Scientist: How does a nanobody cover a patch of aromatic and aliphatic side chains while accommodating the charges scattered around it? That is the problem at this site on Replication factor A protein 3, from Petrosaviidae.

The target is: MDTSSPAAIVNGEILNKFVGRRVRTVVQVQRNEGGMVFGQSTDGHQLTIKSAMDIPVSHFMEVYGIAEHNQTIRAEVCTDFGPNFDAKAFDGLCKLANDKFKHLFL

The starting nanobody is: ELQLVESGGGLVQAGGSLTVSCAASGFTDNSDIMHWSRQAPGKERELVATIISNVFTLYADTVKGRFTISRDNAKNTLYLQMNSLKPEDTAMYYCARIDYDDLDVEYWGQGTQVTVSG

A model of the two together, with the target as the first chain:
């Protein structure tokens, strides 16, 4: 497990701008199927996480992975954040990192 | 009254460890973006670490693997554990909170000085 490599902090809105790049995001799990997680990004987009671990429905999962087309991420590391995570705060952080405070997070 | 008060700064030798703390009081909203930043003399302020919901953490590349941010919600206190300190870590360390509903609203403490010698 190597979370020391650079990963862009993204939500569903901007994920498509990072196709082919390593990303870090948080999704709320809606369904698990055979090593895939279907979930909702902090800003309400539907995401597909390939090569994911089985995480309880309604839990939040942190994902480090490679962004692919069609709102999909090939997971490298998944972490179960449990049922209580401040999705609005995370979405706010994504906006800060990409807009007002970009220089502080890059 | 809304307050962030840092403490625990001081003089430490290179290679040493230090924990700084930030006591938060008076906040009644559910904002949960808190971070540590630092400013050395003659340099711009830089982000050191951010935490959300006690599980999501983000660190500046210059401190990864050496510093750990944490939060004790029962005490309304934010911590920064600094290990393997270097002279380059010498700075005023600031605690901050950002309102996720209004990202222009930032609350800052007065800072605590960390000085690394050797």
């Amino acid at each position: 497990m190597d979370t020391s490599s650079p990963a862009a902090i993204v939500n569903g809105e901007i994920l498509n701008k990072f196709v082919g790049r390593r990303v870090r995001t948080v999704v709320q799990v809606q369904r698990n199927e055979g090593g895939m997680v279907f979930g909702q990004s902090t800003d309400g987009h539907q995401l597909t996480i390939k090569s994911a671990m089985d995480i309880p429905v309604s839990h939040f999962m942190e994902v480090y992975g490679i962004a692919e087309h069609n709102q999909t991420i090939r997971a490298e590391v998944c972490t179960d954040f449990g049922p209580n995570f401040d999705a609005k705060a995370f979405d706010g952080l994504c906006k800060l990192a990409n807009d007002k405070f970009k220089h502080l997070f890059l | 009254e809304l307050q962030l008060v840092e403490s625990g700064g001081g003089l430490v030798q290179a290679g040493g460890s230090l924990t700084v703390s930030c006591a938060a009081s008076g906040f009644t909203d559910n904002s949960d973006i808190m971070h540590w930043s630092r400013q050395a003399p003659g340099k711009e302020r830089e982000l050191v670490a951010t935490i959300i919901s006690n599980v999501f953490t983000l660190y500046a590349d210059t401190v990864k693997g050496r510093f750990t941010i944490s939060r004790d919600n029962a005490k309304n206190t934010l911590y920064l554990q600094m290990n393997s300190l270097k002279p380059e870590d010498t700075a005023m360390y600031y605690c901050a909170r950002i309102d996720y509903d209004d990202l222009d609203v930032e609350y800052w403490g007065q800072g605590t000085q960390v000085t690394v010698s050797g």

Colleague: The structures and binding effects are all model predictions, so experiments might show something different. Numbering runs sequentially along each chain, without an antibody scheme.

Scientist: What does Ile33Trp do in CDR1?

Colleague: It is predicted to be neutral, so the start remains our template, the best design so far. Ile33 touches target Ala89; tryptophan also reaches Gly92, Leu93, Leu96 and Phe105, without evident benefit.

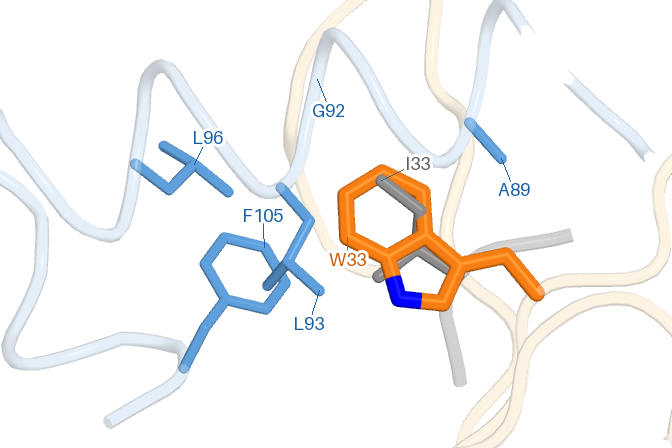
Ile33Trp, with the old side chain gray and the new orange, beside target Ala89, Leu93 and Phe105 in blue. Here and below, any dashes link polar atoms that lie close in one sampled model; the text goes by what most predictions agree on, which may be fewer bonds.

Scientist: And Phe56Ile, in CDR2?

Colleague: That ranks far lower. Isoleucine keeps target Phe81, Phe85 and Phe90 but loses Ile9, Arg24 and Leu93. The broad ring probably spans this hydrophobic surface better.

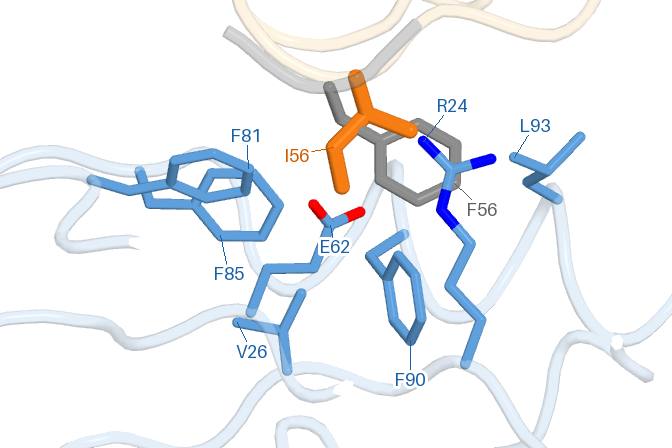
Phe56Ile among target Arg24, Phe81, Phe85 and Phe90.

Scientist: What about Ile52Glu in the same loop?

Colleague: It is far less likely to bind, by the model. Ile52 lies against target Phe85, Ala89, Phe90 and Leu93, where burying a carboxylate would presumably be costly. The variant cannot be placed reliably.

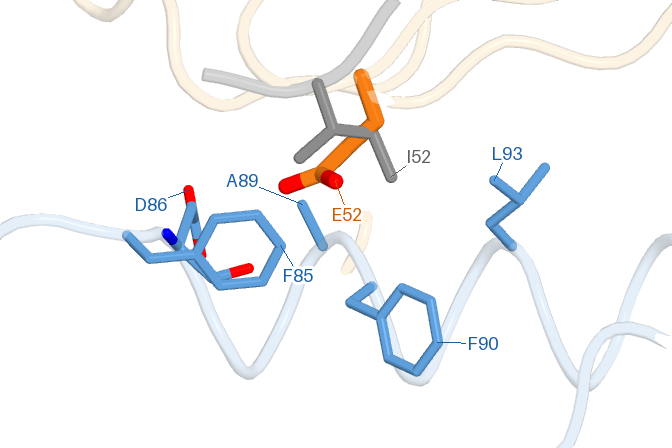
Ile52Glu with target Phe85, Ala89, Phe90 and Leu93.

Scientist: How does Asp101Glu fare in CDR3?

Colleague: It ranks about level and is not kept. Neither acid makes a lasting contact with the target here.

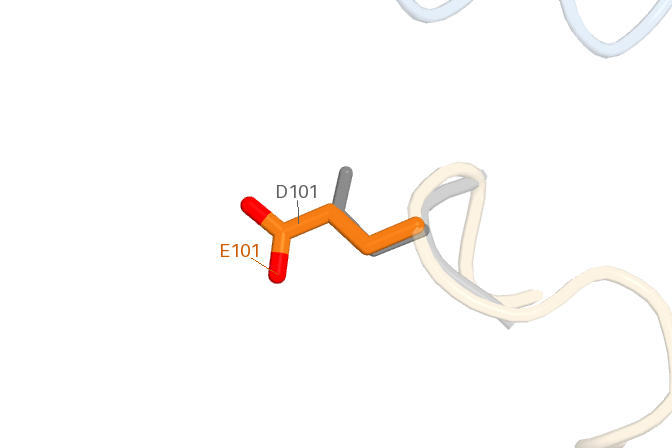
Asp101Glu, with no target residue near enough to draw.

Scientist: And Ser53Asn, in CDR2?

Colleague: It is predicted to bind more weakly. Both residues touch target Phe85 and hydrogen-bond to the Asp86 backbone, and asparagine adds packing against Asp86. The contacts leave the drop unexplained.

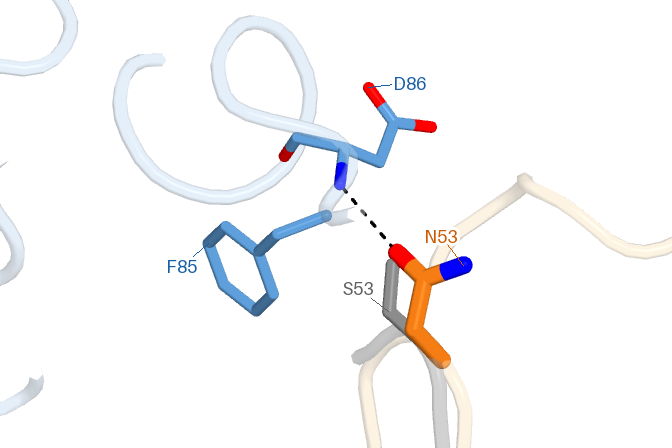
Ser53Asn beside target Phe85 and Asp86.

Scientist: What comes of Thr57Tyr, further along?

Colleague: It ranks higher and becomes the template. The hydrogen bond from this residue's backbone to target Arg24 persists. Elsewhere, binder Asp32 gains a backbone hydrogen bond to target Asp86, and binder Tyr100 trades target Lys88 for Gly92 and Leu93, so the benefit may be indirect.

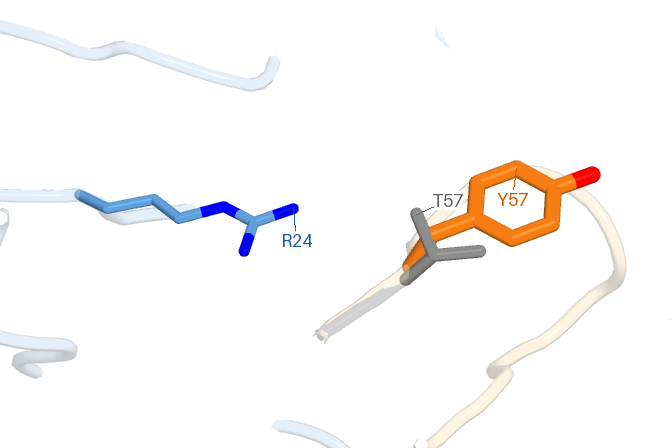
Thr57Tyr beside target Arg24.

Scientist: What does Ile52Val do on that template?

Colleague: The swap is predicted to be deleterious, so isoleucine stays. One carbon shorter, valine retains target Phe85 but loses Ala89 and Phe90, which suggests looser packing.

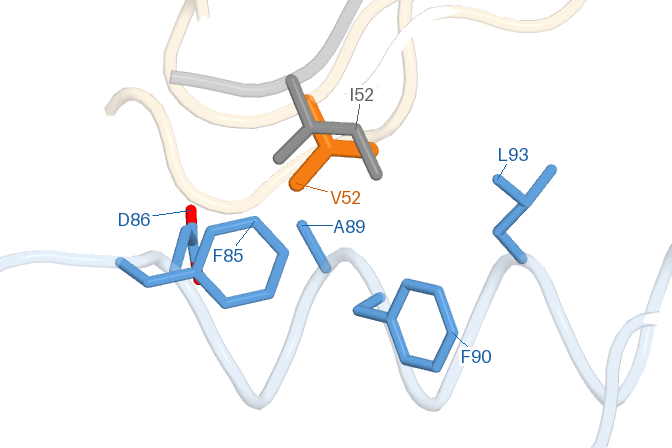
Ile52Val near target Phe85, Ala89 and Phe90.

Scientist: And Ile52Val/Tyr100Ala, changing CDR2 and CDR3 together?

Colleague: The pair is predicted to bind more tightly, and both enter the template. Ala100 meets target Lys88 and Ala89, whereas tyrosine met Gly92, Leu93 and Leu96. Binder Val52 now reaches target Phe85, Ala89 and Phe90, while binder Ile33 gains Gly92 and Leu93. Since valine alone ranks lower, Tyr100Ala makes the difference in this background, perhaps by giving its neighbours room to settle against the helix.

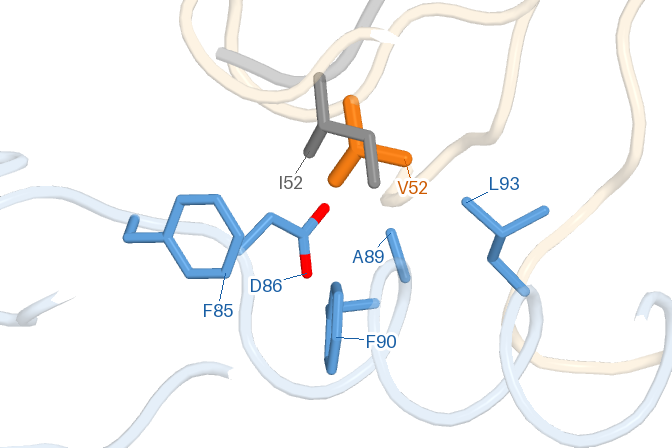
Ile52Val from the paired swap, with target Phe85, Ala89 and Phe90.

Scientist: What about Ser31His, in CDR1?

Colleague: Predicted binding is essentially unchanged, and serine stays. Either residue hydrogen-bonds to target Asp86, and the ring's extra packing against Asp86 and Lys88 seems to add little.

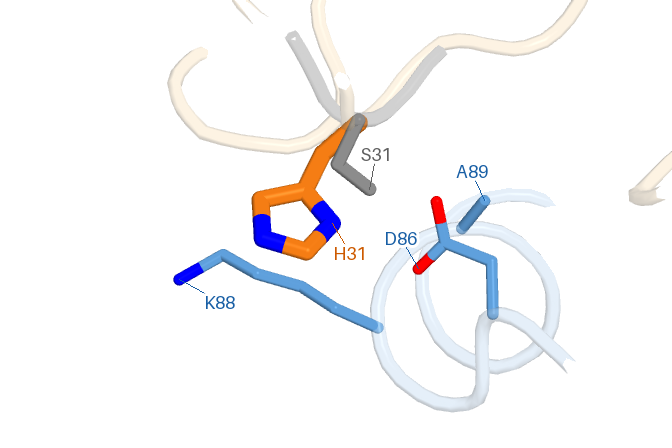
Ser31His beside target Asp86 and Lys88.

Scientist: How does the round with Ile98Met in CDR3 go?

Colleague: It ranks far below the template. Both side chains touch target Leu96, but the nanobody shifts: its Ser31 loses target Asp86, and its Ile33 loses Gly92 and Leu93. Branched isoleucine may brace the arrangement better than flexible methionine.

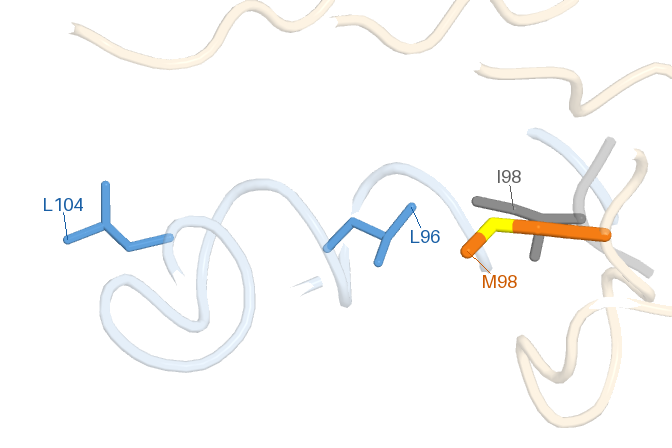
Ile98Met near target Leu96 and Leu104.

Scientist: And Val55His, in CDR2?

Colleague: Binding is predicted to be much weaker. Valine rests against target Phe81 and Phe85; histidine gives up Phe85 and gains a backbone hydrogen bond to Arg24. Binder Val52 loses Phe85 too, so the new bond apparently cannot repay the lost nonpolar cover.

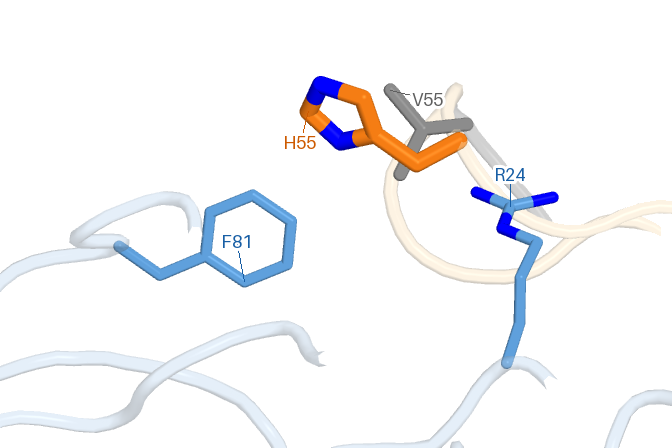
Val55His near target Arg24 and Phe81, with the old binder laid onto the new pose.

Scientist: What does Leu58Val do in that loop?

Colleague: It is predicted to be beneficial and joins the template. Either residue touches target Ile9, while target Leu93 passes from binder Thr50 to Val52. Subtle repacking could be the reason.

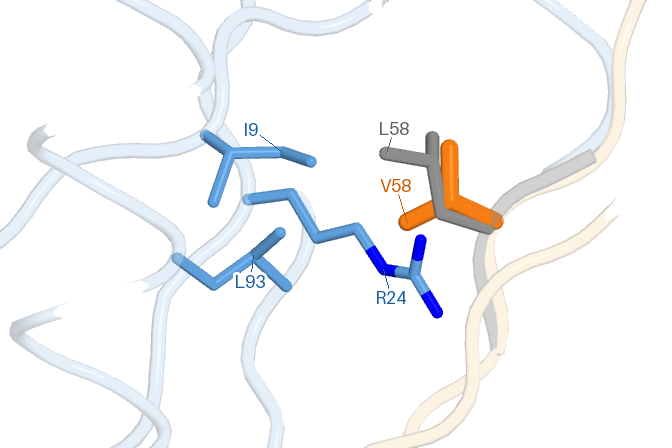
Leu58Val with target Ile9, Arg24 and Leu93.

Scientist: Back in CDR1, what about Ile33Tyr?

Colleague: By the model, it is far less likely to bind. Tyrosine adds target Leu96 to Ala89, Gly92 and Leu93, but binder Ser31, Thr50 and Val52 lose target Asp86, Phe105 and Leu93, respectively. Size alone cannot explain this, given tryptophan's neutral result; the hydroxyl or the changed template may matter.

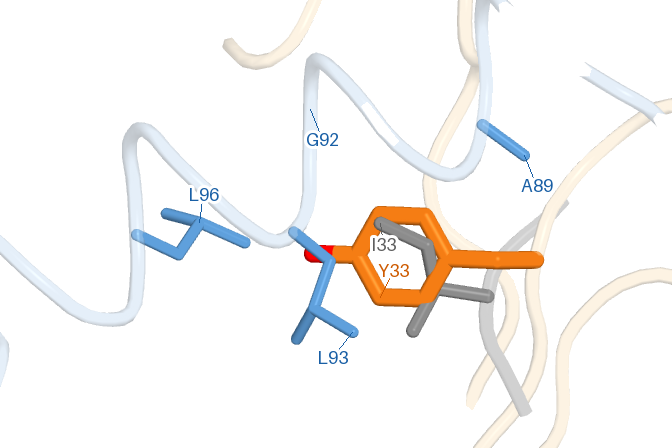
Ile33Tyr against target Ala89, Gly92, Leu93 and Leu96.

Scientist: And Asp101Ser?

Colleague: The ranking hardly moves, and aspartate stays. In this template Asp101 forms a salt bridge with target Lys88. Serine offers a hydrogen bond instead, so the charge seems dispensable.

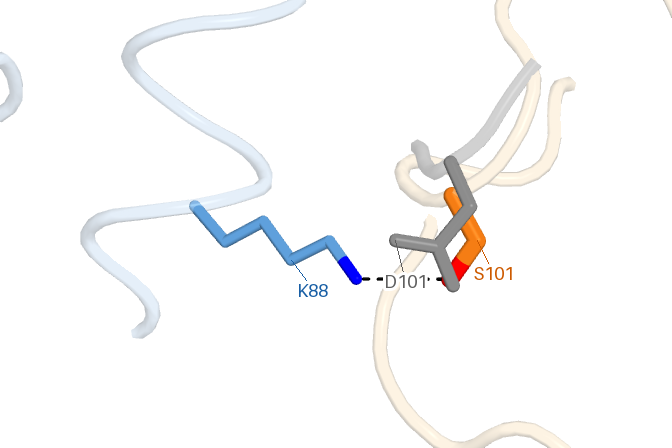
Asp101Ser beside target Lys88.

Scientist: What happens with Val52Glu?

Colleague: It is predicted to be strongly deleterious, with no dependable bound structure. Valine contacts target Phe85, Ala89, Phe90 and Leu93, none of whose side chains can compensate a buried charge, which probably explains both glutamate results.

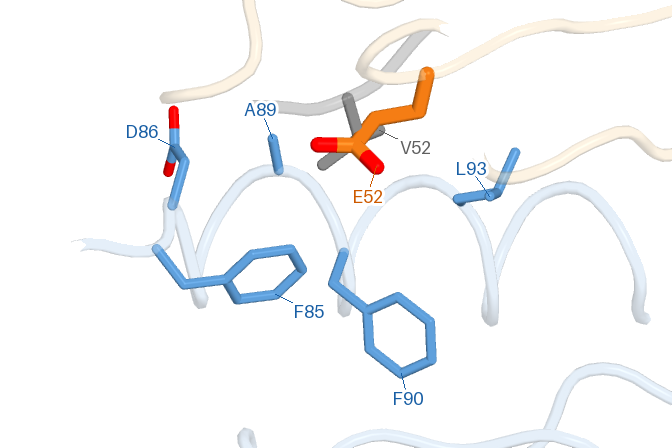
Val52Glu with target Phe85, Ala89, Phe90 and Leu93.

Scientist: How about Thr50Ala/Ser53His, both in CDR2?

Colleague: Together they rank far lower. Thr50 touches target Phe105, whereas alanine only grazes Leu93. Histidine just brushes target Asp86, losing serine's hydrogen bond to that backbone and its Phe85 contact. The nanobody also shifts, and neither swap can be blamed alone.

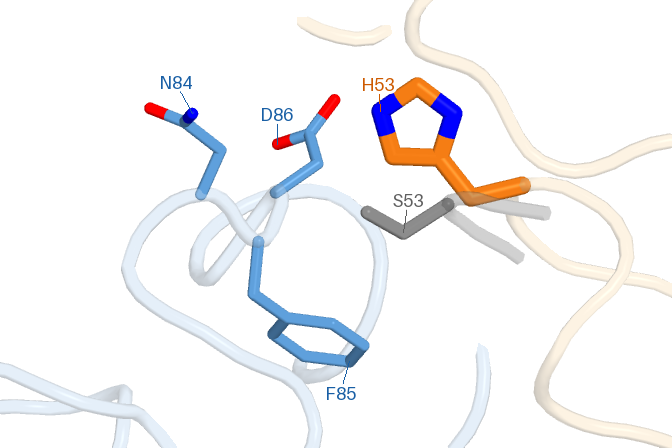
Ser53His near target Asn84, Phe85 and Asp86.

Scientist: And Ile33Met/Ser53Lys?

Colleague: The model makes binding much less likely. The template's Ile33 covers target Ala89, Gly92 and Leu93, and its Ser53 meets Phe85 and Asp86. The variant's placement is too uncertain to read new contacts, and the swaps' effects cannot be separated.

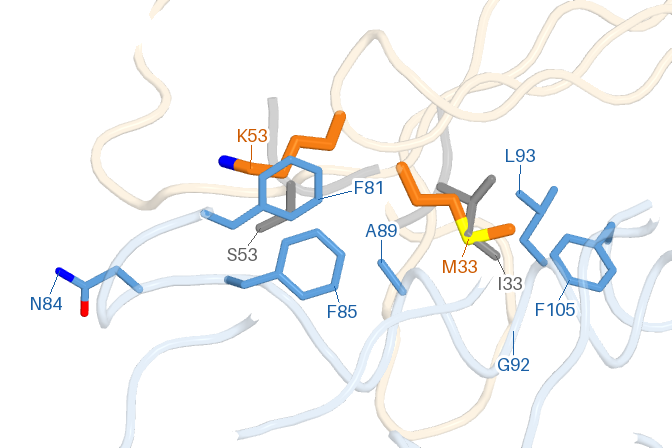
Ile33Met/Ser53Lys with target Phe85, Ala89, Gly92 and Leu93.

Scientist: What does Leu103Arg do in CDR3?

Colleague: It is predicted to bind far more weakly. Leucine lies along target Gly92, Lys95 and Leu96. Arginine keeps only the Gly92 packing and brings its positive charge near Lys95, probably adding repulsion to the lost hydrophobic contact.

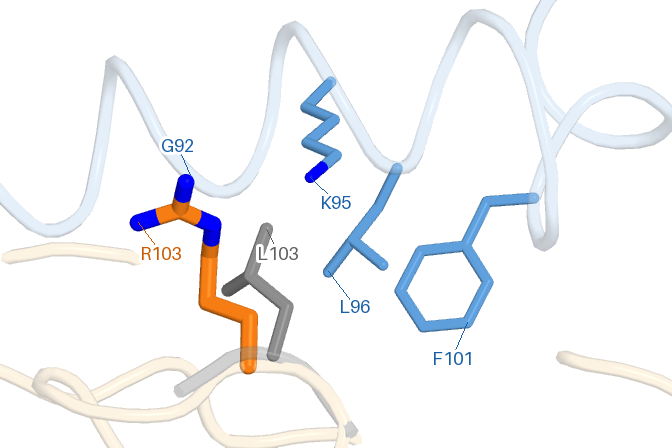
Leu103Arg beside target Gly92, Lys95 and Leu96.

Scientist: Which design ranks highest overall?

Colleague: The one carrying Ile52Val/Thr57Tyr/Leu58Val/Tyr100Ala, which ranks far above the start and has a confidently predicted interface.

Its sequence is: ELQLVESGGGLVQAGGSLTVSCAASGFTDNSDIMHWSRQAPGKERELVATIVSNVFYVYADTVKGRFTISRDNAKNTLYLQMNSLKPEDTAMYYCARIDADDLDVEYWGQGTQVTVSG

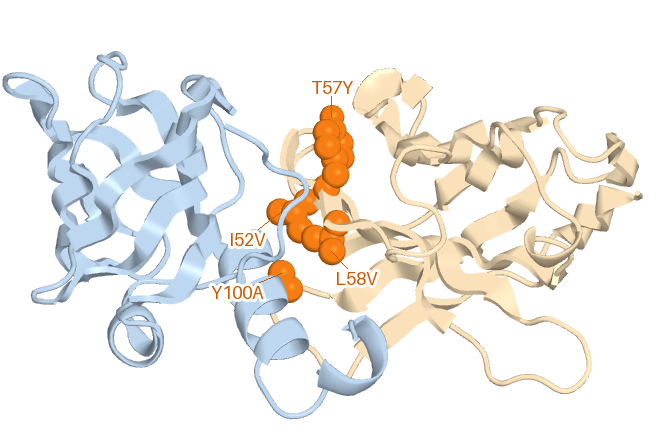
The final complex, with the target pale blue, the binder pale orange and side chains that differ from the start as orange spheres.

Scientist: So what does this target want from a binder?

Colleague: The predictions favor a nonpolar CDR2 core over target Phe81, Phe85, Phe90 and Leu93, with an aromatic ring at binder position 56 and aliphatic side chains at 52 and 55. Val52 is favored when accompanied by the small Ala100, and Tyr57 and Val58 help, perhaps indirectly. Binder Ile33, Ile98 and Leu103 supply branched hydrophobic cover for the target helix from Ala89 to Leu96.

At the rim, they favor a small Ser53 on the binder, bonded to the target's Asp86 backbone, while binder positions 31 and 101 tolerate the polar alternatives tried. They disfavor an acid at 52, a positive charge at 103, histidine at 55, methionine at 98 and losing the ring at 56. Aromatics at 33 touch more of the target without ranking higher, so extra contact alone is a poor guide.